Target, a DNA-binding response regulator: MAKKNILVIEDNHAILDVITLILESEAFNVAGLNKGADFIDHVQEFNPDVIIMDIMLPDIDGRVLLKELKETPSTSHIPVLMISARYNSTNYTLDGISADDFMAKPFNIDELMDKIYALLKK

Starting nanobody, numbered sequentially along its chain: ELQLVESGGGLVQAGGSLTVSCAASGRTFSIHLMGWSRQAPGKERELVAVISSGGRPIYADTVKGRFTISRDNAKNTLYLQMNSLKPEDTAMYYCAAWDASDDWKAYWGQGTQVTVSG

The two are predicted to dock like this:
Amino acid sequence: MAKKNILVIEDNHAILDVITLILESEAFNVAGLNKGADFIDHVQEFNPDVIIMDIMLPDIDGRVLLKELKETPSTSHIPVLMISARYNSTNYTLDGISADDFMAKPFNIDELMDKIYALLKK
Amino acid sequence: ELQLVESGGGLVQAGGSLTVSCAASGRTFSIHLMGWSRQAPGKERELVAVISSGGRPIYADTVKGRFTISRDNAKNTLYLQMNSLKPEDTAMYYCAAWDASDDWKAYWGQGTQVTVSG
């Protein structure tokens, strides 16, 4: 049975390490990005089943990346979990484009896993 | 400010056991997660185990079944019991704590050396 691929875009190395450990302990393949540069190329190379993406990135707003992903035909189907300390589920959108789910920081391990499995079911 | 001090490192023969501990002092508000990382010479630091404030442990595959992480919230102390040690486990072991209320800001100790011979 092929493992599912999860791409995590998070500039905080400590958070990225924790998320990676949690997801790998659940038998996922995980790739991490610390910034938004070359985002679509990384998505196409890794072929993720779910993307976890922070709004606050050092080089770009993650919502711009979300828009690019959803407007690119080859990647528009990929479910996205947006995470943020600054926004909430009702005010995070940019240009009317919503992620498939949203998670506020701080978050707990159970919340992260519940949302990932929900996105994998579609 | 949160301070983390590791102890209990040392030299042990392959197949042996060793427990390292980490004393946390200072302000521990909003610390939801604590853990252990390790760094072998010439290698990148890798996270080997974490444990939530509620006591849920998560392990890297490389240590699962051999290592046990635990925490004593009354003493603000974190433990890592390492059994069936291998030479590949030789590393500096670092205690970590993450403050989820401050964008998971990480605090690190200075490390304790574990050396597995034979």

All structures here were predicted, and every statement about binding was inferred from them rather than measured.

## Variant 1

The binder's CDR2 received Arg56→Tyr and Tyr59→Phe. Arg56 had formed a salt bridge with target Asp110, while Tyr59 had grazed target Leu21 and Ser25. The variant was expected to be a weaker binder than its parent, the starting design. It could not be placed reliably on the target, leaving the cause unclear.

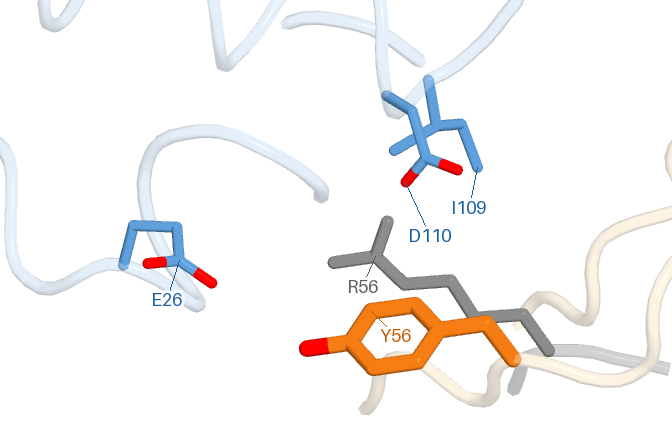
Arg56→Tyr, with the old side chain gray, the new one orange, and target Glu26, Ile109 and Asp110 blue. In every panel, a dashed line is a polar contact in that particular model; only those that persist from model to model count as bonds in the text.

## Variant 2

Arg56→Tyr and Tyr59→Asn were combined with Asp103→Thr and Trp104→Tyr in CDR3. Asp103 had made a backbone hydrogen bond to target Asn12 and a salt bridge with target Lys105, and Trp104 had rested on target Ile15 and Phe107. A far weaker binder was expected. No dependable pose emerged, and no single mutation could be blamed.

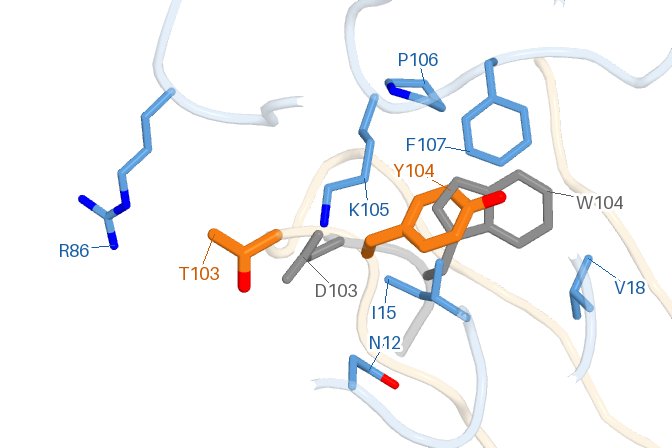
Trp104→Tyr and Asp103→Thr, with target Asn12, Ile15, Lys105 and Phe107.

## Variant 3

Arg56→Lys and Trp104→Ile changed the residues facing target Asp110 and target Ile15 and Phe107, respectively. The pair was expected to give a weaker binder. Lys56 kept the salt bridge, whereas Ile104 reached only Ile15. Uncovering Phe107 may have contributed, though neither mutation was tested alone.

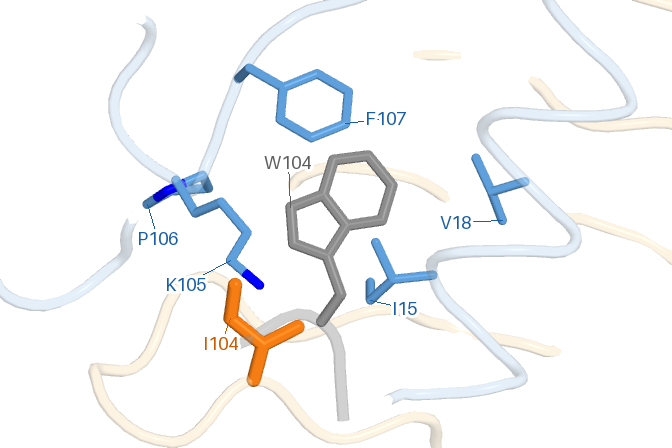
Trp104→Ile, with target Ile15, Val18 and Phe107.

## Variant 4

Asp103→Leu replaced the binder's polar link to target Asn12 and Lys105. This was expected to be a weaker binder. The pose shifted, bringing Leu103 against target Ile109. Other contacts formed, but binder Leu33 left target Val18 and binder Arg56 lost its salt bridge. The added hydrophobic side chain may have encouraged a poorer arrangement.

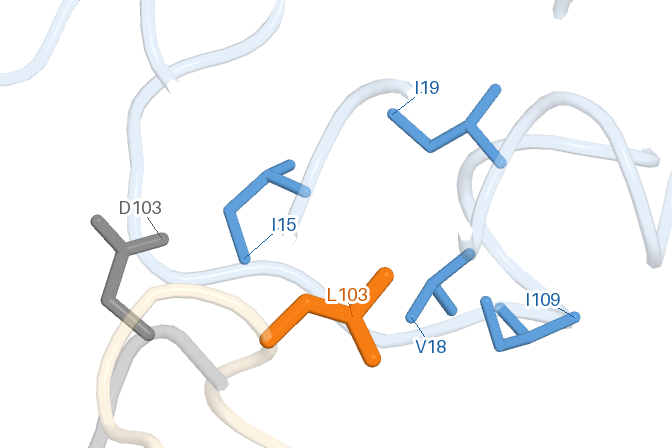
Asp103→Leu, with the old binder overlaid on the new pose beside target Ile15, Val18, Ile19 and Ile109.

## Variant 5

Tyr59→Trp enlarged a binder residue that only brushed target Leu21 and Ser25. The prediction was for a weaker binder. Trp59 just reached Ser25, and binder Leu47 lost contact with target Asp17, suggesting that the bulk disturbed nearby packing without adding any.

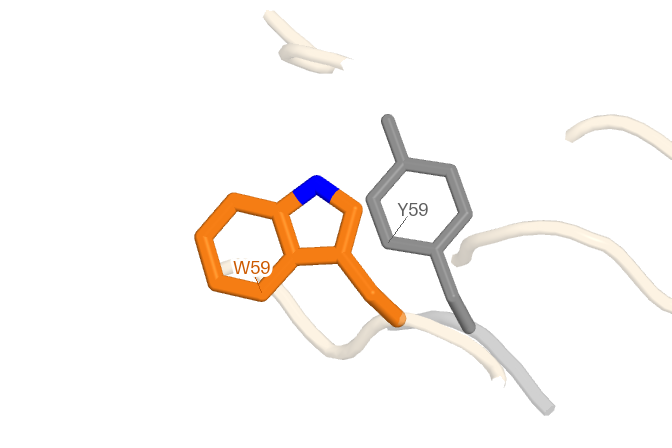
Tyr59→Trp, with no target residue close enough to be drawn.

## Variant 6

Arg56→Leu, Trp98→Arg, Ala100→Phe and Asp103→Pro were made together. On the target, Arg56 and Asp103 had paired with Asp110 and Lys105, Trp98 had covered Ala14 and Val18, and Ala100 had skimmed Pro106. The result was expected to be a much weaker binder. Its pose was too uncertain to interpret, although a charge facing a nonpolar patch and a proline constraining CDR3 were plausible costs.

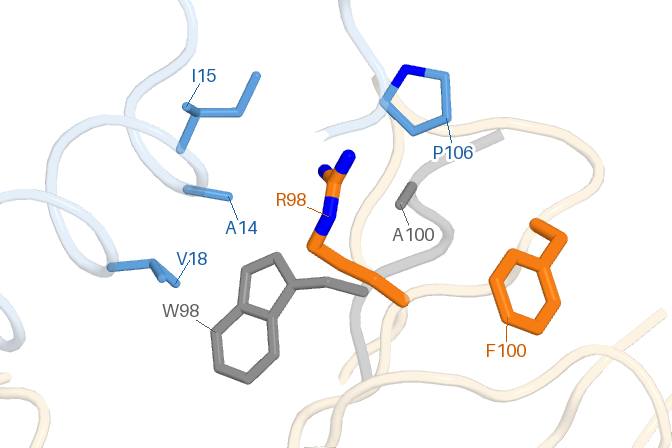
Trp98→Arg and Ala100→Phe, overlaid on the parent's pose beside target Ala14, Ile15, Val18 and Pro106.

## Variant 7

CDR2 received Ser52→Asp and Ile58→Val. Ser52 had lacked any consistent contact, while Ile58 had sat against target Leu21, Ile22 and Ile109. Expected to be a stronger binder, this variant became the parent. Val58 kept the same partners, and Asp52 packed against Ile109 and hydrogen-bonded to its backbone. A carboxylate readily accepts a bond from a backbone NH, making this a likely but unisolated source of the gain.

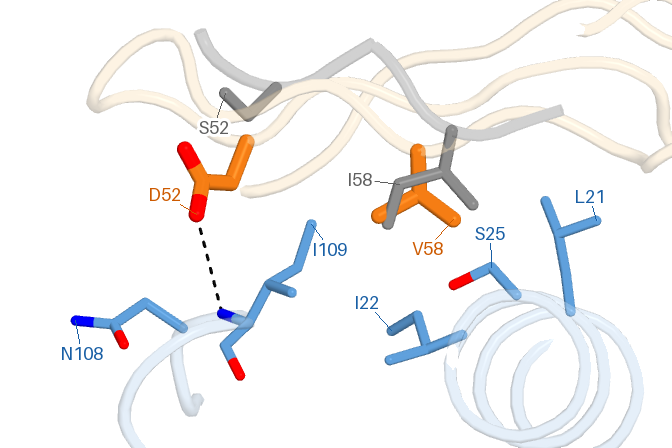
Ile58→Val and Ser52→Asp, with target Leu21, Ile22, Asn108 and Ile109.

## Variant 8

Leu33→Met altered a CDR1 residue lying on target Val18. A stronger binder was expected, and the mutation was carried forward. Met33 met target Ile109 instead, while binder His32 gained a hydrogen bond to target Asn108 and binder Trp98 another to the backbone of target Ala14. The flexible, unbranched side chain may have let both loops settle better.

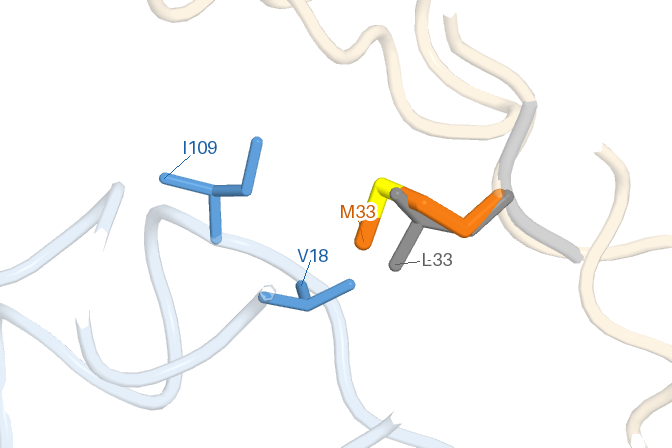
Leu33→Met, with target Val18 and Ile109.

## Variant 9

His32→Tyr was paired with Trp104→Ile. His32 had lain along target Pro106, Phe107 and Asn108, hydrogen-bonding to the last, and Trp104 had touched target Ile15, Pro106 and Phe107. Expected binding was about unchanged, so the parent stayed. Tyr32 retained only Pro106, and binder Asp103 lost its salt bridge. Ile104 contacted target Ile15, Ala85 and Lys105 and made a backbone hydrogen bond to target Asn12, perhaps offsetting the losses.

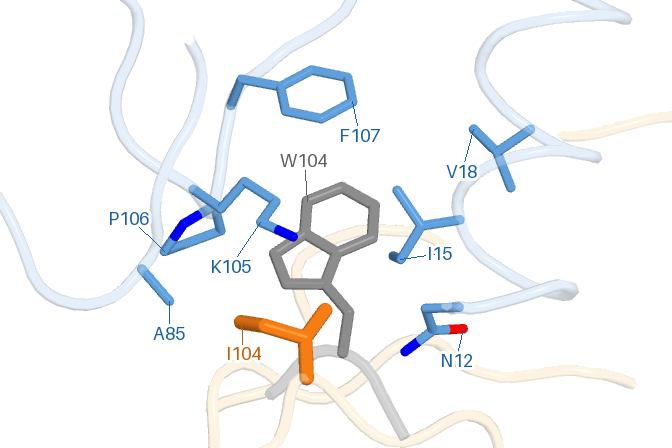
Trp104→Ile, with target Asn12, Ile15, Ala85 and Lys105.

## Variant 10

This variant carried Met33→Phe, Arg56→Lys, Tyr59→Glu and Trp104→Leu. On the target, Met33 had touched Ile109, Arg56 had bridged to Glu26 and Asp110, Tyr59 had grazed Leu21 and Ser25, and Trp104 had covered Ile15, Pro106 and Phe107. It was expected to be a stronger binder and became the parent.

Phe33 lay against target Ile15, Val18 and Phe107. Leu104 met target Ile15, Lys105 and Pro106, with a backbone hydrogen bond to target Asn12. Lys56 kept the Asp110 bridge, and Glu59 remained peripheral. Binder Val50 and Trp98 also gained packing, so fuller coverage of the hydrophobic surface probably helped.

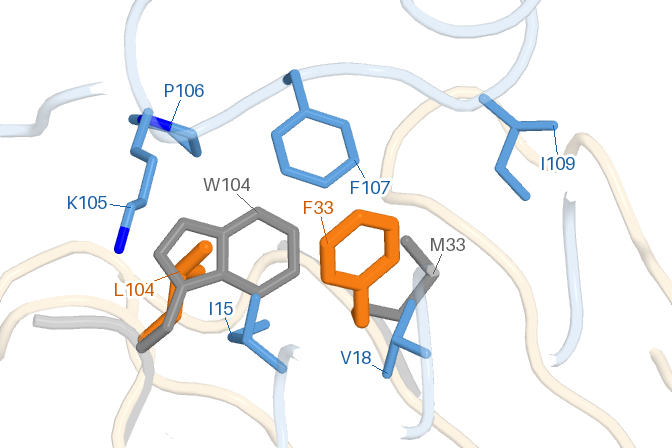
Trp104→Leu and Met33→Phe, with target Ile15, Val18, Pro106 and Phe107.

## Variant 11

Leu104→Trp restored the large ring where leucine had contacted target Asn12, Ile15, Lys105 and Pro106. The reversion was expected to be a weaker binder. Trp104 reached target Phe107 but lacked the Asn12 hydrogen bond, and binder Phe33 and Trp98 both left Ile15. Leucine apparently fitted better alongside Phe33.

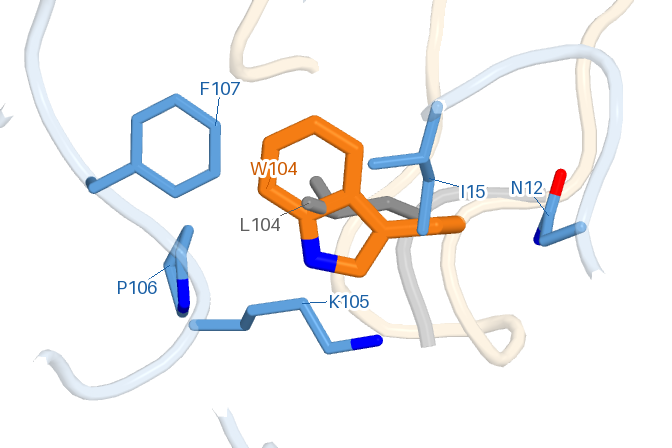
Leu104→Trp, with target Asn12, Ile15, Lys105, Pro106 and Phe107.

## Variant 12

Lys56→Val replaced a binder residue that had packed against target Ile109 and Asp110 and formed a salt bridge with the latter. A binder of similar strength was expected, and Lys56 was retained. Val56 kept the packing without the bridge, suggesting that the charge pair added little here.

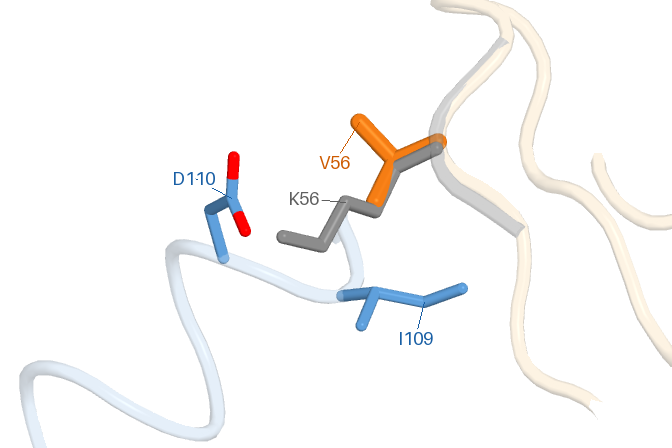
Lys56→Val, with target Ile109 and Asp110.

## Variant 13

Asp52→Ser and Val58→Ile reinstated the starting residues. Asp52 had touched target Asn108 and bonded to the backbone of target Ile109, and Val58 had met target Leu21, Ile22 and Ile109. The expectation was a weaker binder. Ile58 kept those partners, but Ser52 hardly reached Ile109, and the hydrogen bonds from binder Lys64 to target Ser25 and binder Leu104 to target Asn12 disappeared. Position 52 again seemed the likelier cause.

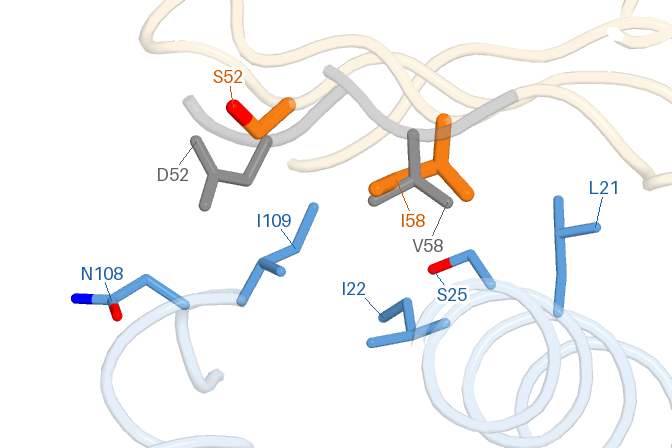
Val58→Ile and Asp52→Ser, with target Leu21, Ile22, Asn108 and Ile109.

## Variant 14

Ser53→Gln lengthened a CDR2 residue in marginal contact with target Asn108. The variant was expected to bind about as well as the parent and was not kept. Gln53 found no steady partner, consistent with a position at the rim.

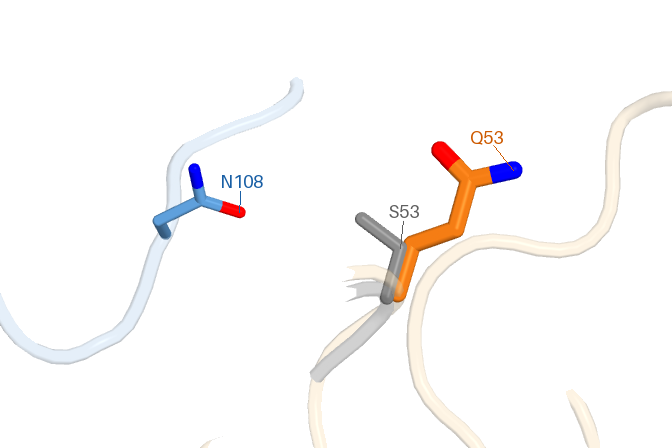
Ser53→Gln, with target Asn108.

## Variant 15

Trp98→Phe shrank a binder ring that had covered target Ala14, Ile15 and Val18 and hydrogen-bonded to the Ala14 backbone. Neither a stronger nor a weaker binder was expected, and Trp98 stayed. Phe98 preserved the packing without the bond, implying that the nonpolar surface mattered more.

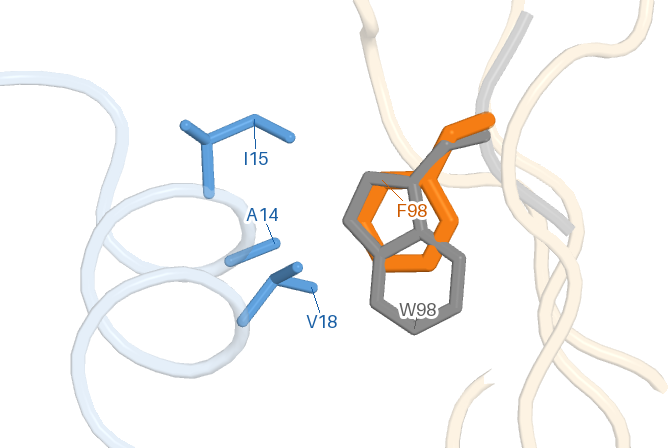
Trp98→Phe, with target Ala14, Ile15 and Val18.

## Variant 16

Asp103→Ser changed a residue that, in this parent, made a backbone hydrogen bond to target Asn12 but no salt bridge. Predicted strength held roughly level, and the parent was kept. Ser103 only brushed target Asn12 and Ala85, so a small polar residue seemed sufficient.

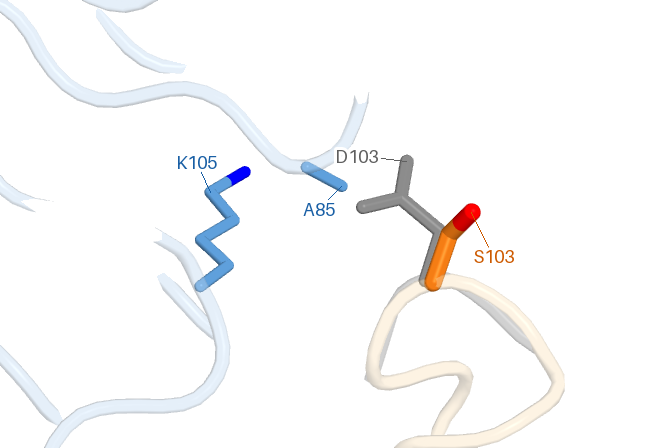
Asp103→Ser, with target Ala85 and Lys105.

## Variant 17

Asp52→Phe put a ring where the binder's carboxylate had contacted target Asn108 and the Ile109 backbone. This single mutation was expected to yield a far weaker binder. Phe52 touched target Ile22, Asn108 and Ile109 but could not form the hydrogen bond, and binder Phe33, Val50 and Lys56 each lost packing. The missing bond and the extra bulk probably both contributed.

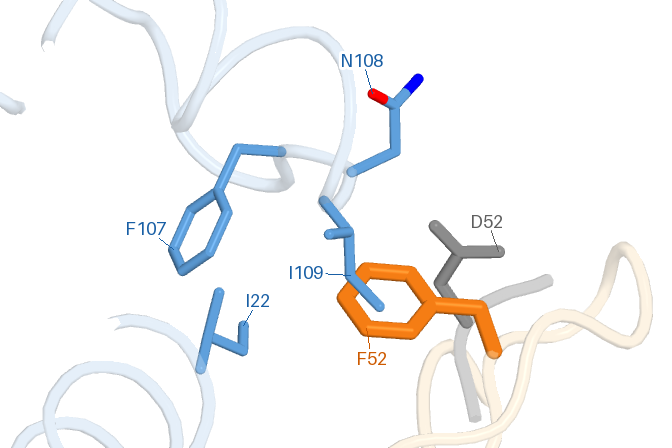
Asp52→Phe, with target Ile22, Phe107, Asn108 and Ile109.

## Variant 18

His32→Phe, Lys56→Asn, Val58→Thr and Leu104→Trp were combined. On the target, His32 had hydrogen-bonded to Asn108 and the Phe107 backbone, Lys56 had paired with Asp110, Val58 had touched Leu21, Ile22 and Ile109, and Leu104 had bonded to Asn12. A much weaker binder was expected. Phe32 had no steady contact, Asn56 made only glancing ones, Thr58 left Ile109, and Trp104 lacked the Asn12 bond. Only Leu104→Trp had been tested alone, and the other losses may have compounded its cost.

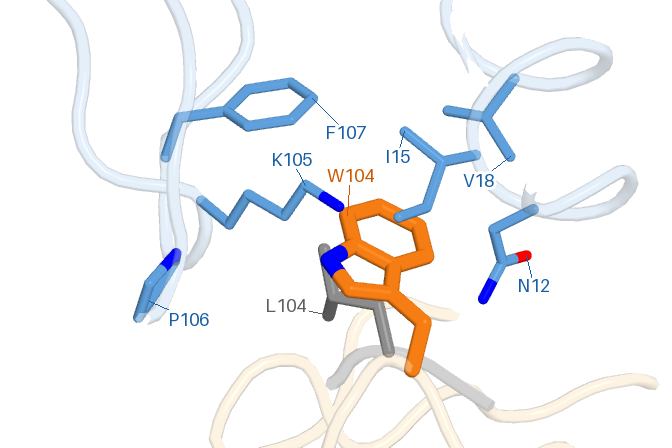
Leu104→Trp, with target Asn12, Ile15, Val18 and Phe107.

## Final design

Variant 10 was the best overall and was expected to be a far stronger binder than the start. It carried Leu33→Phe, Ser52→Asp, Arg56→Lys, Ile58→Val, Tyr59→Glu and Trp104→Leu, and its interface was predicted with confidence.

Final sequence: ELQLVESGGGLVQAGGSLTVSCAASGRTFSIHFMGWSRQAPGKERELVAVIDSGGKPVEADTVKGRFTISRDNAKNTLYLQMNSLKPEDTAMYYCAAWDASDDLKAYWGQGTQVTVSG

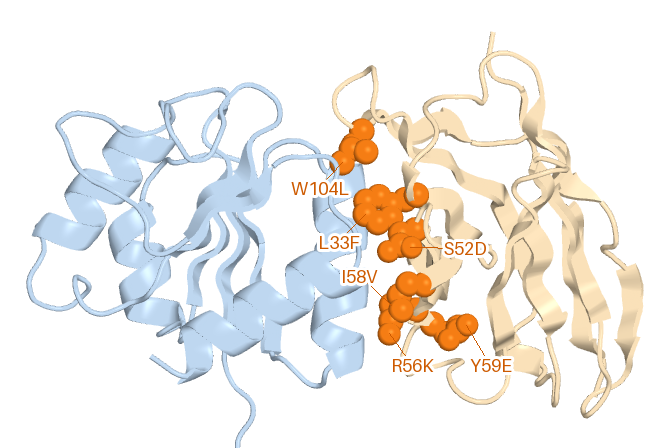
The final complex, with the target pale blue, the binder pale orange, and side chains that differ from the start as orange spheres.

## What the predictions favored

The predictions favored nonpolar side chains over the target's helical patch of Ala14, Ile15, Val18, Leu21 and Ile22 and the neighboring Pro106, Phe107 and Ile109. Binder Phe33, Leu47, Val50, Val58, Trp98 and Leu104 supplied them. Either tryptophan or phenylalanine served at 98, while leucine was preferred to tryptophan at 104 with Phe33 present.

Beside this patch, the favored designs placed hydrogen bonds along the target's Phe107 to Ile109 stretch, using binder His32 and a compact acceptor, Asp52. Charge seemed dispensable at binder positions 56 and 103, which tolerated valine and serine respectively, and position 53 tolerated glutamine.

The predictions argued most clearly against phenylalanine at binder position 52, and also against tryptophan at 59 and leucine at 103. Added hydrophobic bulk appeared to be a liability where it displaced a polar contact or disturbed neighboring packing.